User: The target is a DUF7344 domain-containing protein from Halobacteria.

Target sequence: MTTETSNAESRTGTDSLPANTIFELLLDDQRRDALQYLSGKVGAVALEDLVAQVALRDGEASGTRVDAITAGFRHNHLPKLIDAAVVRYDTDAGTVERRPEAAALDPFLQLARRYEP

Starting antibody Fv, numbered sequentially along each chain: VH: EVQLQESGPSLVKPSQTLSLTCSVTGDSVSSGYWSWIRKFPGNKLEYMGYILSSGNTFYHPSLKSRISITRDTSKNQYYLQLNSVTTEDTATYYCASGGGIVWGAGTTVTVSS VL: DIVLTQSPATLSVTPGDSVSLSCRASQSIQDYLHWYQQKSHESPRLLIKYASERMSGIPSRFSGSGSGTDFTLSINSVETEDFGMYFCQQQASTPYTFGGGTKLEIK

In silico complex, binder last:
Amino acid sequence: MTTETSNAESRTGTDSLPANTIFELLLDDQRRDALQYLSGKVGAVALEDLVAQVALRDGEASGTRVDAITAGFRHNHLPKLIDAAVVRYDTDAGTVERRPEAAALDPFLQLARRYEP
Amino acid sequence: EVQLQESGPSLVKPSQTLSLTCSVTGDSVSSGYWSWIRKFPGNKLEYMGYILSSGNTFYHPSLKSRISITRDTSKNQYYLQLNSVTTEDTATYYCASGGGIVWGAGTTVTVSS
Amino acid sequence: DIVLTQSPATLSVTPGDSVSLSCRASQSIQDYLHWYQQKSHESPRLLIKYASERMSGIPSRFSGSGSGTDFTLSINSVETEDFGMYFCQQQASTPYTFGGGTKLEIK
């Protein structure tokens, strides 16, 4: 359907991430925890540091739990975040850095925290 | 249940190297991350650094030239080495899982002539 | 480095009193603030993670609140086993740092 009214909020804001992309990224607790951690950082962080904080927030961070979360990030979460262009990953350094486009997520992350236990 | 136990000398002379061992039971040092933290006289705590499951380390910038954290996965132990100690390194040294989830009992090290 | 300033340095109270301990960060640390208890001759114990999440086995009289730069640990109806040192720690940015501590002592 042709309509100039489609998604006016996306067009009038300074941020360009589609709403469905935002919600898909934020459906997973561990992706939200990772994005929150990265939002407070200047520059890149080691993936292992990021996962350590996600694991601590999720539970008591046993070594087995940390390993499972690491695998989930390497195989699922990190690819989704890279594909959405909200983070960059340096495979040589093993580091993750938040891209400027991720700022569009910040209001949603702040709101989601009000509803977390 | 994760348990940590520090071992090593209680007295070290200035300019020598302080070497401590943390023995871990109930979890593997090859998973997660493992820290060294010290408490000075007067109740001041300092986070010295940690070793990650990858073997990569983080060190407090003030210690970076003197500190080494290593591990032996076959013994399920990790280690602190602090070179060129001074009396200002006198403290109780703790090993800890993660950023401080479970702590060892602590070992007091005095640096004195 | 992020500086954490704890106040007061000492709280003198009677068992049964309710108290609040303050931790202020030199810059925003979001909710990456943890609280530890250390009794005499014991190792520190993690009480509260992420400003408000009580660790398993910690009595419900302990609670934490705050976000950003201002954080509070509250103890409702202090018991005799609660006397000791309390430290806050930030893990928002390396190097991770601790506050100077608050001593909770019997009046």

Reply: All structures and binding effects here are computed rather than measured.

User: In the first trial, does heavy L52→K make the binder less effective?

Reply: Yes, it is predicted to be far less effective. The leucine in CDR-H2 rests against target E48. Lysine might seem a natural partner for that acid, but the variant has no reliable pose, so contacts cannot explain the drop. The starting design remains the template, meaning the best so far.

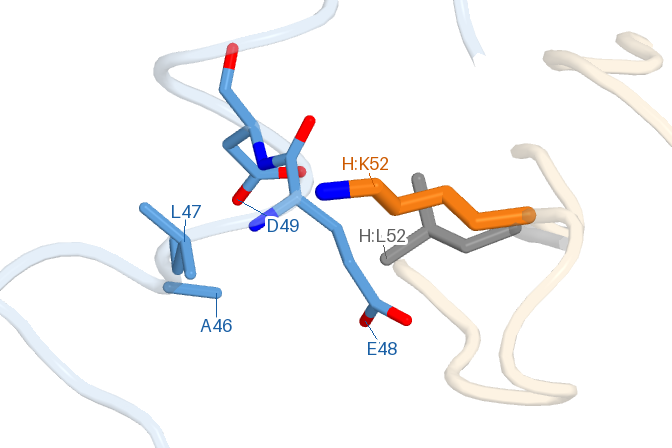
Heavy L52→K laid onto the earlier pose near target E48 and D49, with the old side chain gray, the new one orange and target residues blue. Here and below, any dashes link polar atoms that lie close in one sampled model; the discussion ignores those that don't recur across predictions.

User: Does heavy G98→S weaken or strengthen the association?

Reply: It strengthens the predicted association. The glycine in CDR-H3 has no steady contact, whereas serine brushes target L56 and A61. A small side chain may fill spare room there, though such faint contact is only a partial explanation. This variant becomes the template.

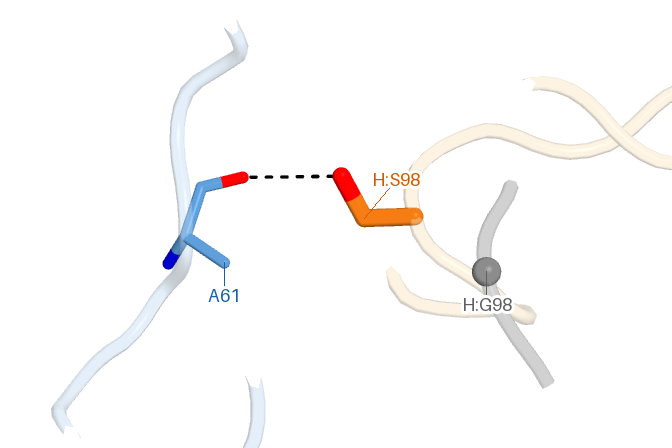
Heavy G98→S beside target A61.

User: I'm thinking about heavy S31→R + light M55→V. Worth it?

Reply: Probably not; binding is predicted to fall sharply. In CDR-H1, arginine stays against target G63 and trades serine's hydrogen bond to target D67 for a salt bridge. In CDR-L2, the shorter valine loses methionine's contact with target E60. Heavy N56 also loses its hydrogen bond to target E48, and light Y32 its packing against target Q53. Neither swap can be singled out, and the template stays.

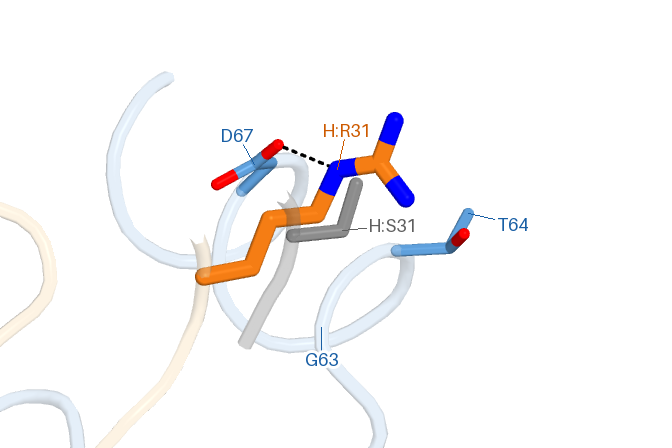
Heavy S31→R with target G63, T64 and D67.

User: Does heavy G32→V + light S56→Y show enhanced affinity over the template?

Reply: No, predicted affinity is greatly diminished. The backbones of heavy G32 and light S56 hydrogen-bond to target D67 and E60, respectively. Both bonds disappear: valine instead leans on target G63 and V66, and tyrosine finds no steady partner. Added bulk may keep these loops from approaching closely.

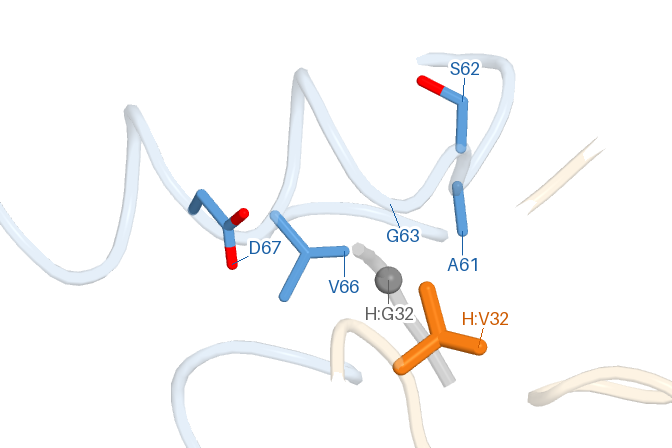
Heavy G32→V near target G63, V66 and D67.

User: How would light Q91→N + light A92→D change engagement with the target?

Reply: The pair strengthens predicted engagement and becomes the template. In CDR-L3, asparagine keeps glutamine's hydrogen bond to target Q53 and adds one through its own backbone. Aspartate keeps alanine's backbone bond to target K41 and adds a salt bridge to it. That charge pairing plausibly helps offset the loss of light Y96's bond to target Q53, but the swaps share the credit.

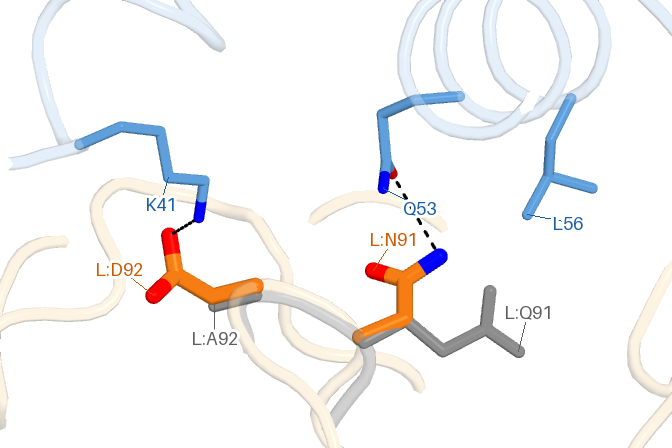
Light Q91→N + light A92→D with target K41, Q53 and L56.

User: Does light Q30→N + light N91→S make the binder less effective?

Reply: Yes, much less effective in the prediction. In the template, light Q30 in CDR-L1 hydrogen-bonds to the backbone of target Q36, and light N91 to target Q53. Both replacements are shorter and might fall short of those partners, but no dependable pose emerges to show this.

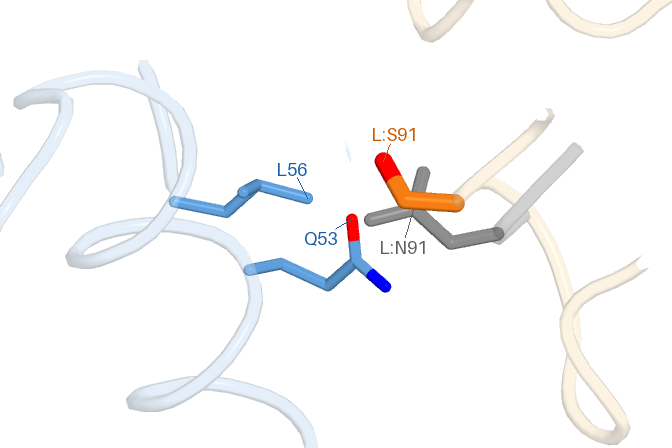
Light N91→S near target Q53 and L56.

User: Does light Y50→G + light E53→Y weaken or strengthen the association?

Reply: It greatly weakens the predicted association. Light Y50 in CDR-L2 hydrogen-bonds to target Q53 and lies against target L56 and R57, while glycine merely grazes that arginine. The new tyrosine skims target R57, as the glutamate did, along with target R113, E116 and P117. Heavy G32 and Y33 gain contacts, but light K49 loses its bonds to the backbone of target L56 and G59, and heavy S54 its bond to target E48. Removing a well-seated ring is a plausible cause.

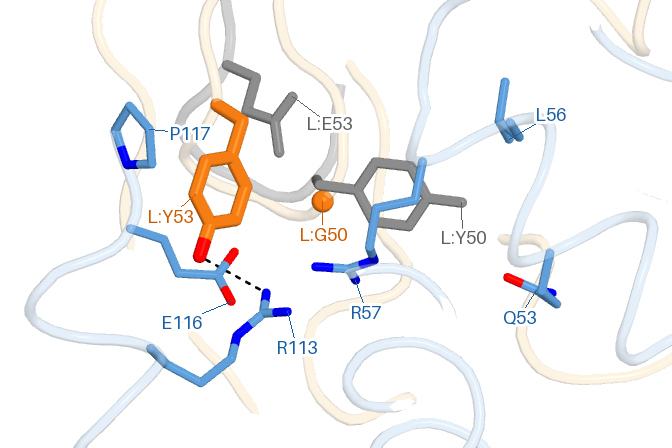
Light Y50→G + light E53→Y with target Q53, L56, R57 and R113.

User: What about heavy S53→E + light Y50→L? Worth it?

Reply: Probably not; a steep fall in binding is predicted. Heavy S53 in CDR-H2 has no steady contact in this template, and glutamate brings negative charge to a loop facing target acids. Leucine lacks the ring and hydroxyl that light Y50 sets against target Q53, L56 and R57. Either could hurt, but the pose is too uncertain to tell.

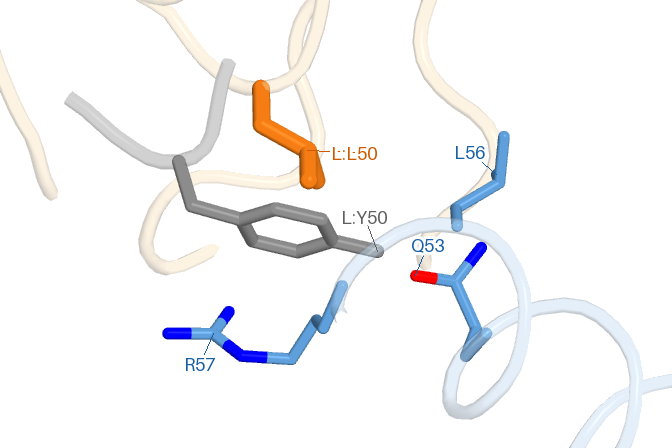
Light Y50→L near target Q53, L56 and R57.

User: Does heavy Y33→E + heavy S54→N improve on the template's affinity?

Reply: No, computed affinity is much lower, and the binder sits in a different pose. Heavy Y33 in CDR-H1 originally covers target A52, and heavy S54 hydrogen-bonds to target E48. Now glutamate only skims target V42, G43 and A44, while asparagine bonds to the backbone of target A93. A charged group may be a poor substitute for a ring on that nonpolar spot.

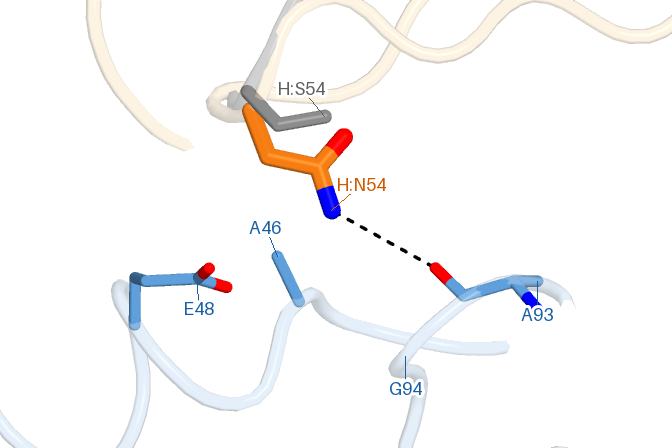
Heavy S54→N with target E48 and A93, the earlier binder laid onto the variant's pose.

User: How would heavy L52→H + heavy N56→Y change engagement?

Reply: It strengthens modelled engagement, and both swaps enter the template. Histidine keeps leucine's contact with target E48. Tyrosine gives up asparagine's hydrogen bond to that glutamate, but spreads across target A46, E48 and D49 and hydrogen-bonds to the aspartate. Heavy G32 gains backbone bonds to target G63 and D67, and heavy S53 also bonds to the latter, while light Q30 lets go of target Q36. Broader coverage by CDR-H2 may explain the gain, though neither swap is isolated.

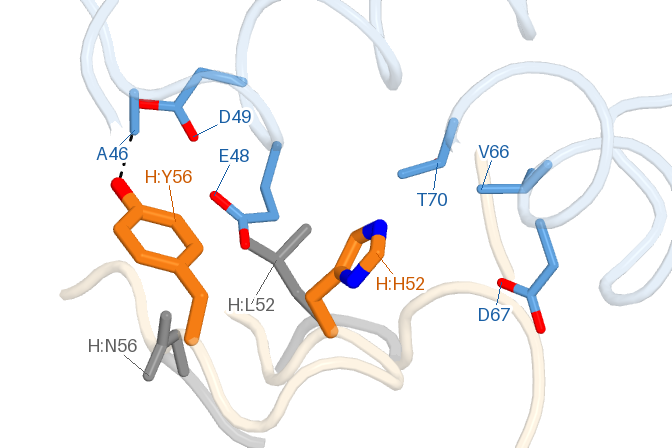
Heavy N56→Y + heavy L52→H with target A46, E48, D49 and D67.

User: Does heavy H52→F + light D31→L leave the binder less effective?

Reply: Yes, it is predicted to be less effective. Heavy H52's contact with target E48 and light D31's salt bridge from CDR-L1 to target R57 both vanish. In a different pose, phenylalanine meets target A44 and T95, and leucine meets target P100. Purely nonpolar side chains may suit the original charged partners less well.

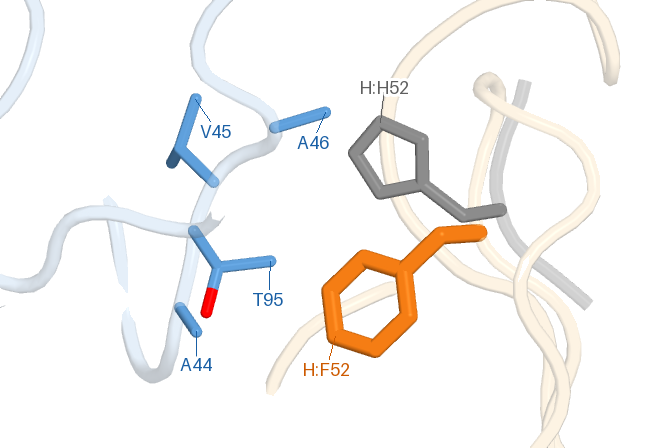
Heavy H52→F with target A44 and T95, the earlier binder laid onto the variant's pose.

User: Does heavy Y33→F + light D31→Y weaken or strengthen the association?

Reply: It weakens the predicted association considerably. Phenylalanine preserves tyrosine's contacts with target A52 and V66. The new light-chain tyrosine lies against target Q36 and R113, but offers target R57 a hydrogen bond in place of a salt bridge. The pose shifts, and light K49 loses its bond to target G59. The missing charge is a reasonable suspect.

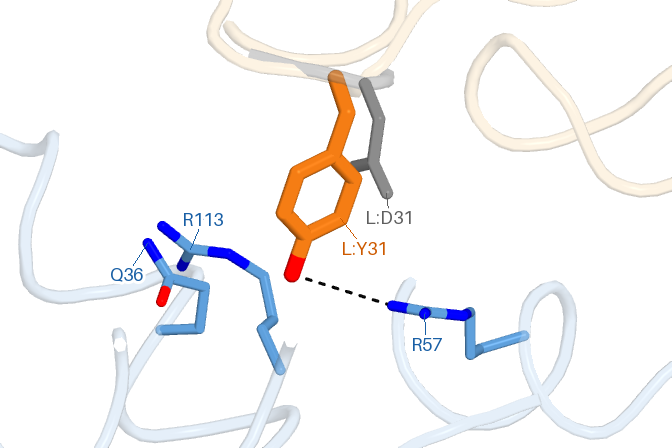
Light D31→Y with target Q36, R57 and R113.

User: I'm considering heavy Y50→R + light D31→N. Worth it?

Reply: Probably not; binding is expected to drop a long way. In CDR-H2, arginine turns tyrosine's hydrogen bond to target D49 into a salt bridge. Asparagine does the reverse at target R57. The pose shifts, and light Y32 loses its bond to the backbone of target Y37. Every replacement of light D31 accompanies a predicted loss, which suggests its charge matters, although each comes with another swap.

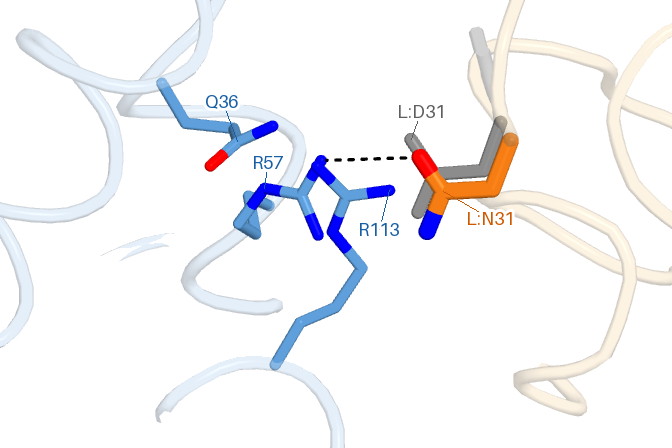
Light D31→N with target Q36, R57 and R113.

User: Does heavy Y33→F + light N91→T give higher affinity than the template?

Reply: No, predicted affinity is lower. Phenylalanine keeps the contact with target A52 but loses target V66. Threonine retains asparagine's backbone bond to target Q53 and adds a side-chain bond. Heavy Y50 gains a bond to the backbone of target E48, and heavy H52 reaches target T70, while light K49 releases target G59. These mixed changes do not clearly explain the decline.

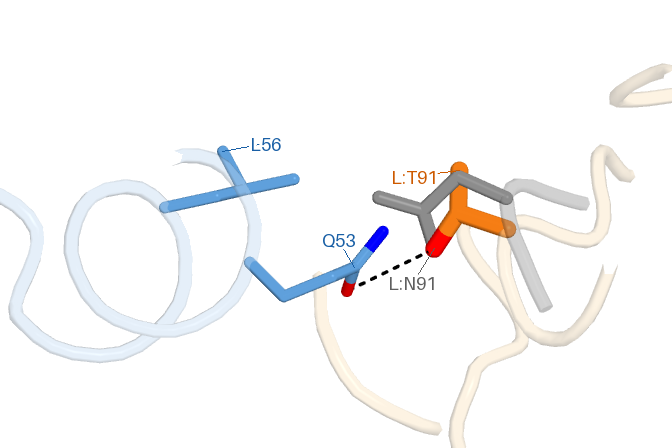
Light N91→T with target Q53 and L56.

User: How would heavy S31→R alone change engagement?

Reply: It leaves predicted engagement about the same, so the template stays. Serine's hydrogen bond to target D67 gives way to one with target T64, and arginine lies along target G63, T64 and D67, apparently an even trade. This casts suspicion on light M55→V in the earlier pairing, though the template has changed since then.

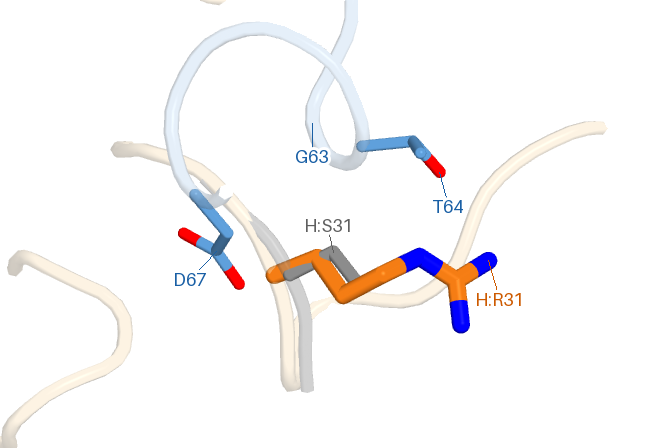
Heavy S31→R with target G63, T64 and D67.

User: Does heavy S31→G + heavy I101→R make the binder less effective?

Reply: Yes, less effective according to the prediction. Glycine loses serine's bond to target D67 and most of its contact with target G63. In CDR-H3, isoleucine only brushes target L56, E60 and A61, whereas arginine forms a salt bridge with that glutamate. The bridge may not repay the lost serine contacts, or arginine may carry its own cost.

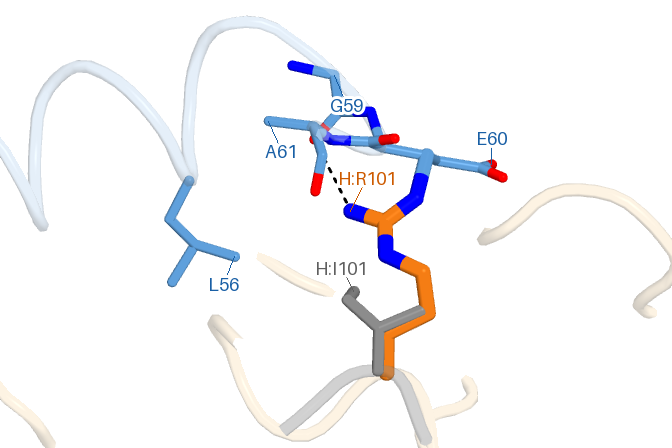
Heavy I101→R with target L56, E60 and A61.

User: Does heavy F58→K weaken or strengthen the association?

Reply: Neither; the predicted association is comparable, and the swap is not kept. Phenylalanine in CDR-H2 hardly reaches target D49, while lysine forms a salt bridge with it. Heavy Y33 also gains a bond to the backbone of target A52. The cost of pulling charged groups away from water may cancel the benefit.

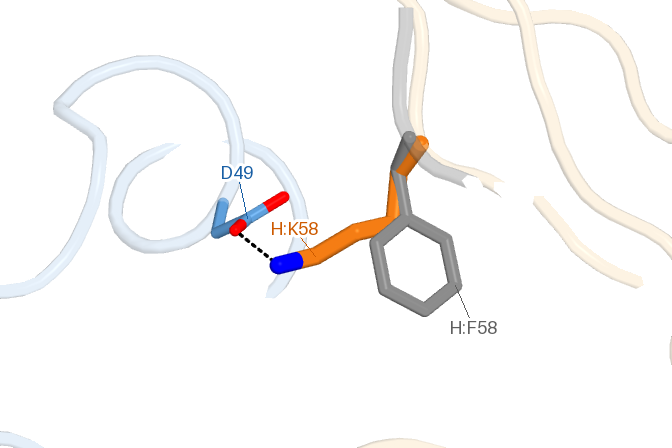
Heavy F58→K beside target D49.

User: And heavy S98→P + light Y50→F, is that worth it?

Reply: Not for binding; little change is expected, and the template stays. Proline keeps serine's contact with target A61 and adds target V66. Phenylalanine loses tyrosine's hydrogen bonds to target Q53 but still lies against target L56 and R57. Light Q30 and N91 gain bonds to target Q36 and Q53, while heavy Y56 loses hold of target D49. Alongside the glycine and leucine trials, this suggests that light Y50's ring matters more than its hydroxyl.

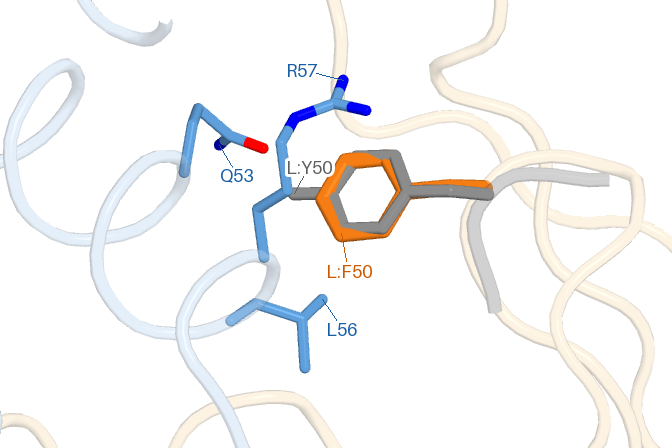
Light Y50→F with target Q53, L56 and R57.

User: Which design is best overall?

Reply: The one carrying heavy L52→H + heavy N56→Y + heavy G98→S + light Q91→N + light A92→D. It is predicted to bind far better than the start, with a confidently modelled interface.

Its sequences are: VH: EVQLQESGPSLVKPSQTLSLTCSVTGDSVSSGYWSWIRKFPGNKLEYMGYIHSSGYTFYHPSLKSRISITRDTSKNQYYLQLNSVTTEDTATYYCASSGGIVWGAGTTVTVSS VL: DIVLTQSPATLSVTPGDSVSLSCRASQSIQDYLHWYQQKSHESPRLLIKYASERMSGIPSRFSGSGSGTDFTLSINSVETEDFGMYFCQQNDSTPYTFGGGTKLEIK

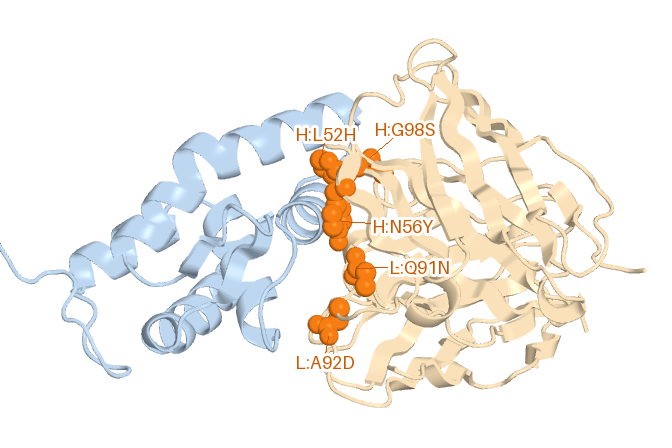
The final complex, with the target pale blue, the binder pale orange and side chains that differ from the start as orange spheres.

User: What does this target want from a binder?

Reply: On the light chain, the predictions favor aspartates at 31 and 92 facing target R57 and K41, and an aromatic ring at 50 against target L56 and R57. Light Y32 and N91 hold the area around target Y37 and Q53, while light K49 bonds to the backbone of target L56 and G59.

On the heavy chain, they favor Y50, H52, S54 and Y56, whose polar groups and rings meet the acidic patch at target E48 and D49. Heavy S31, G32 and S53 approach target G63 and D67 closely, Y33 covers target A52 and V66, and a compact residue at 98 fits beside target A61.

The predictions argue against lysine at heavy 52 and, less certainly because the swaps come in pairs, against neutralizing light D31, removing the ring at light 50 or heavy 33, or enlarging heavy G32. An extra salt bridge is no guarantee: none of the positive charges tried against this target's acids comes with a predicted gain.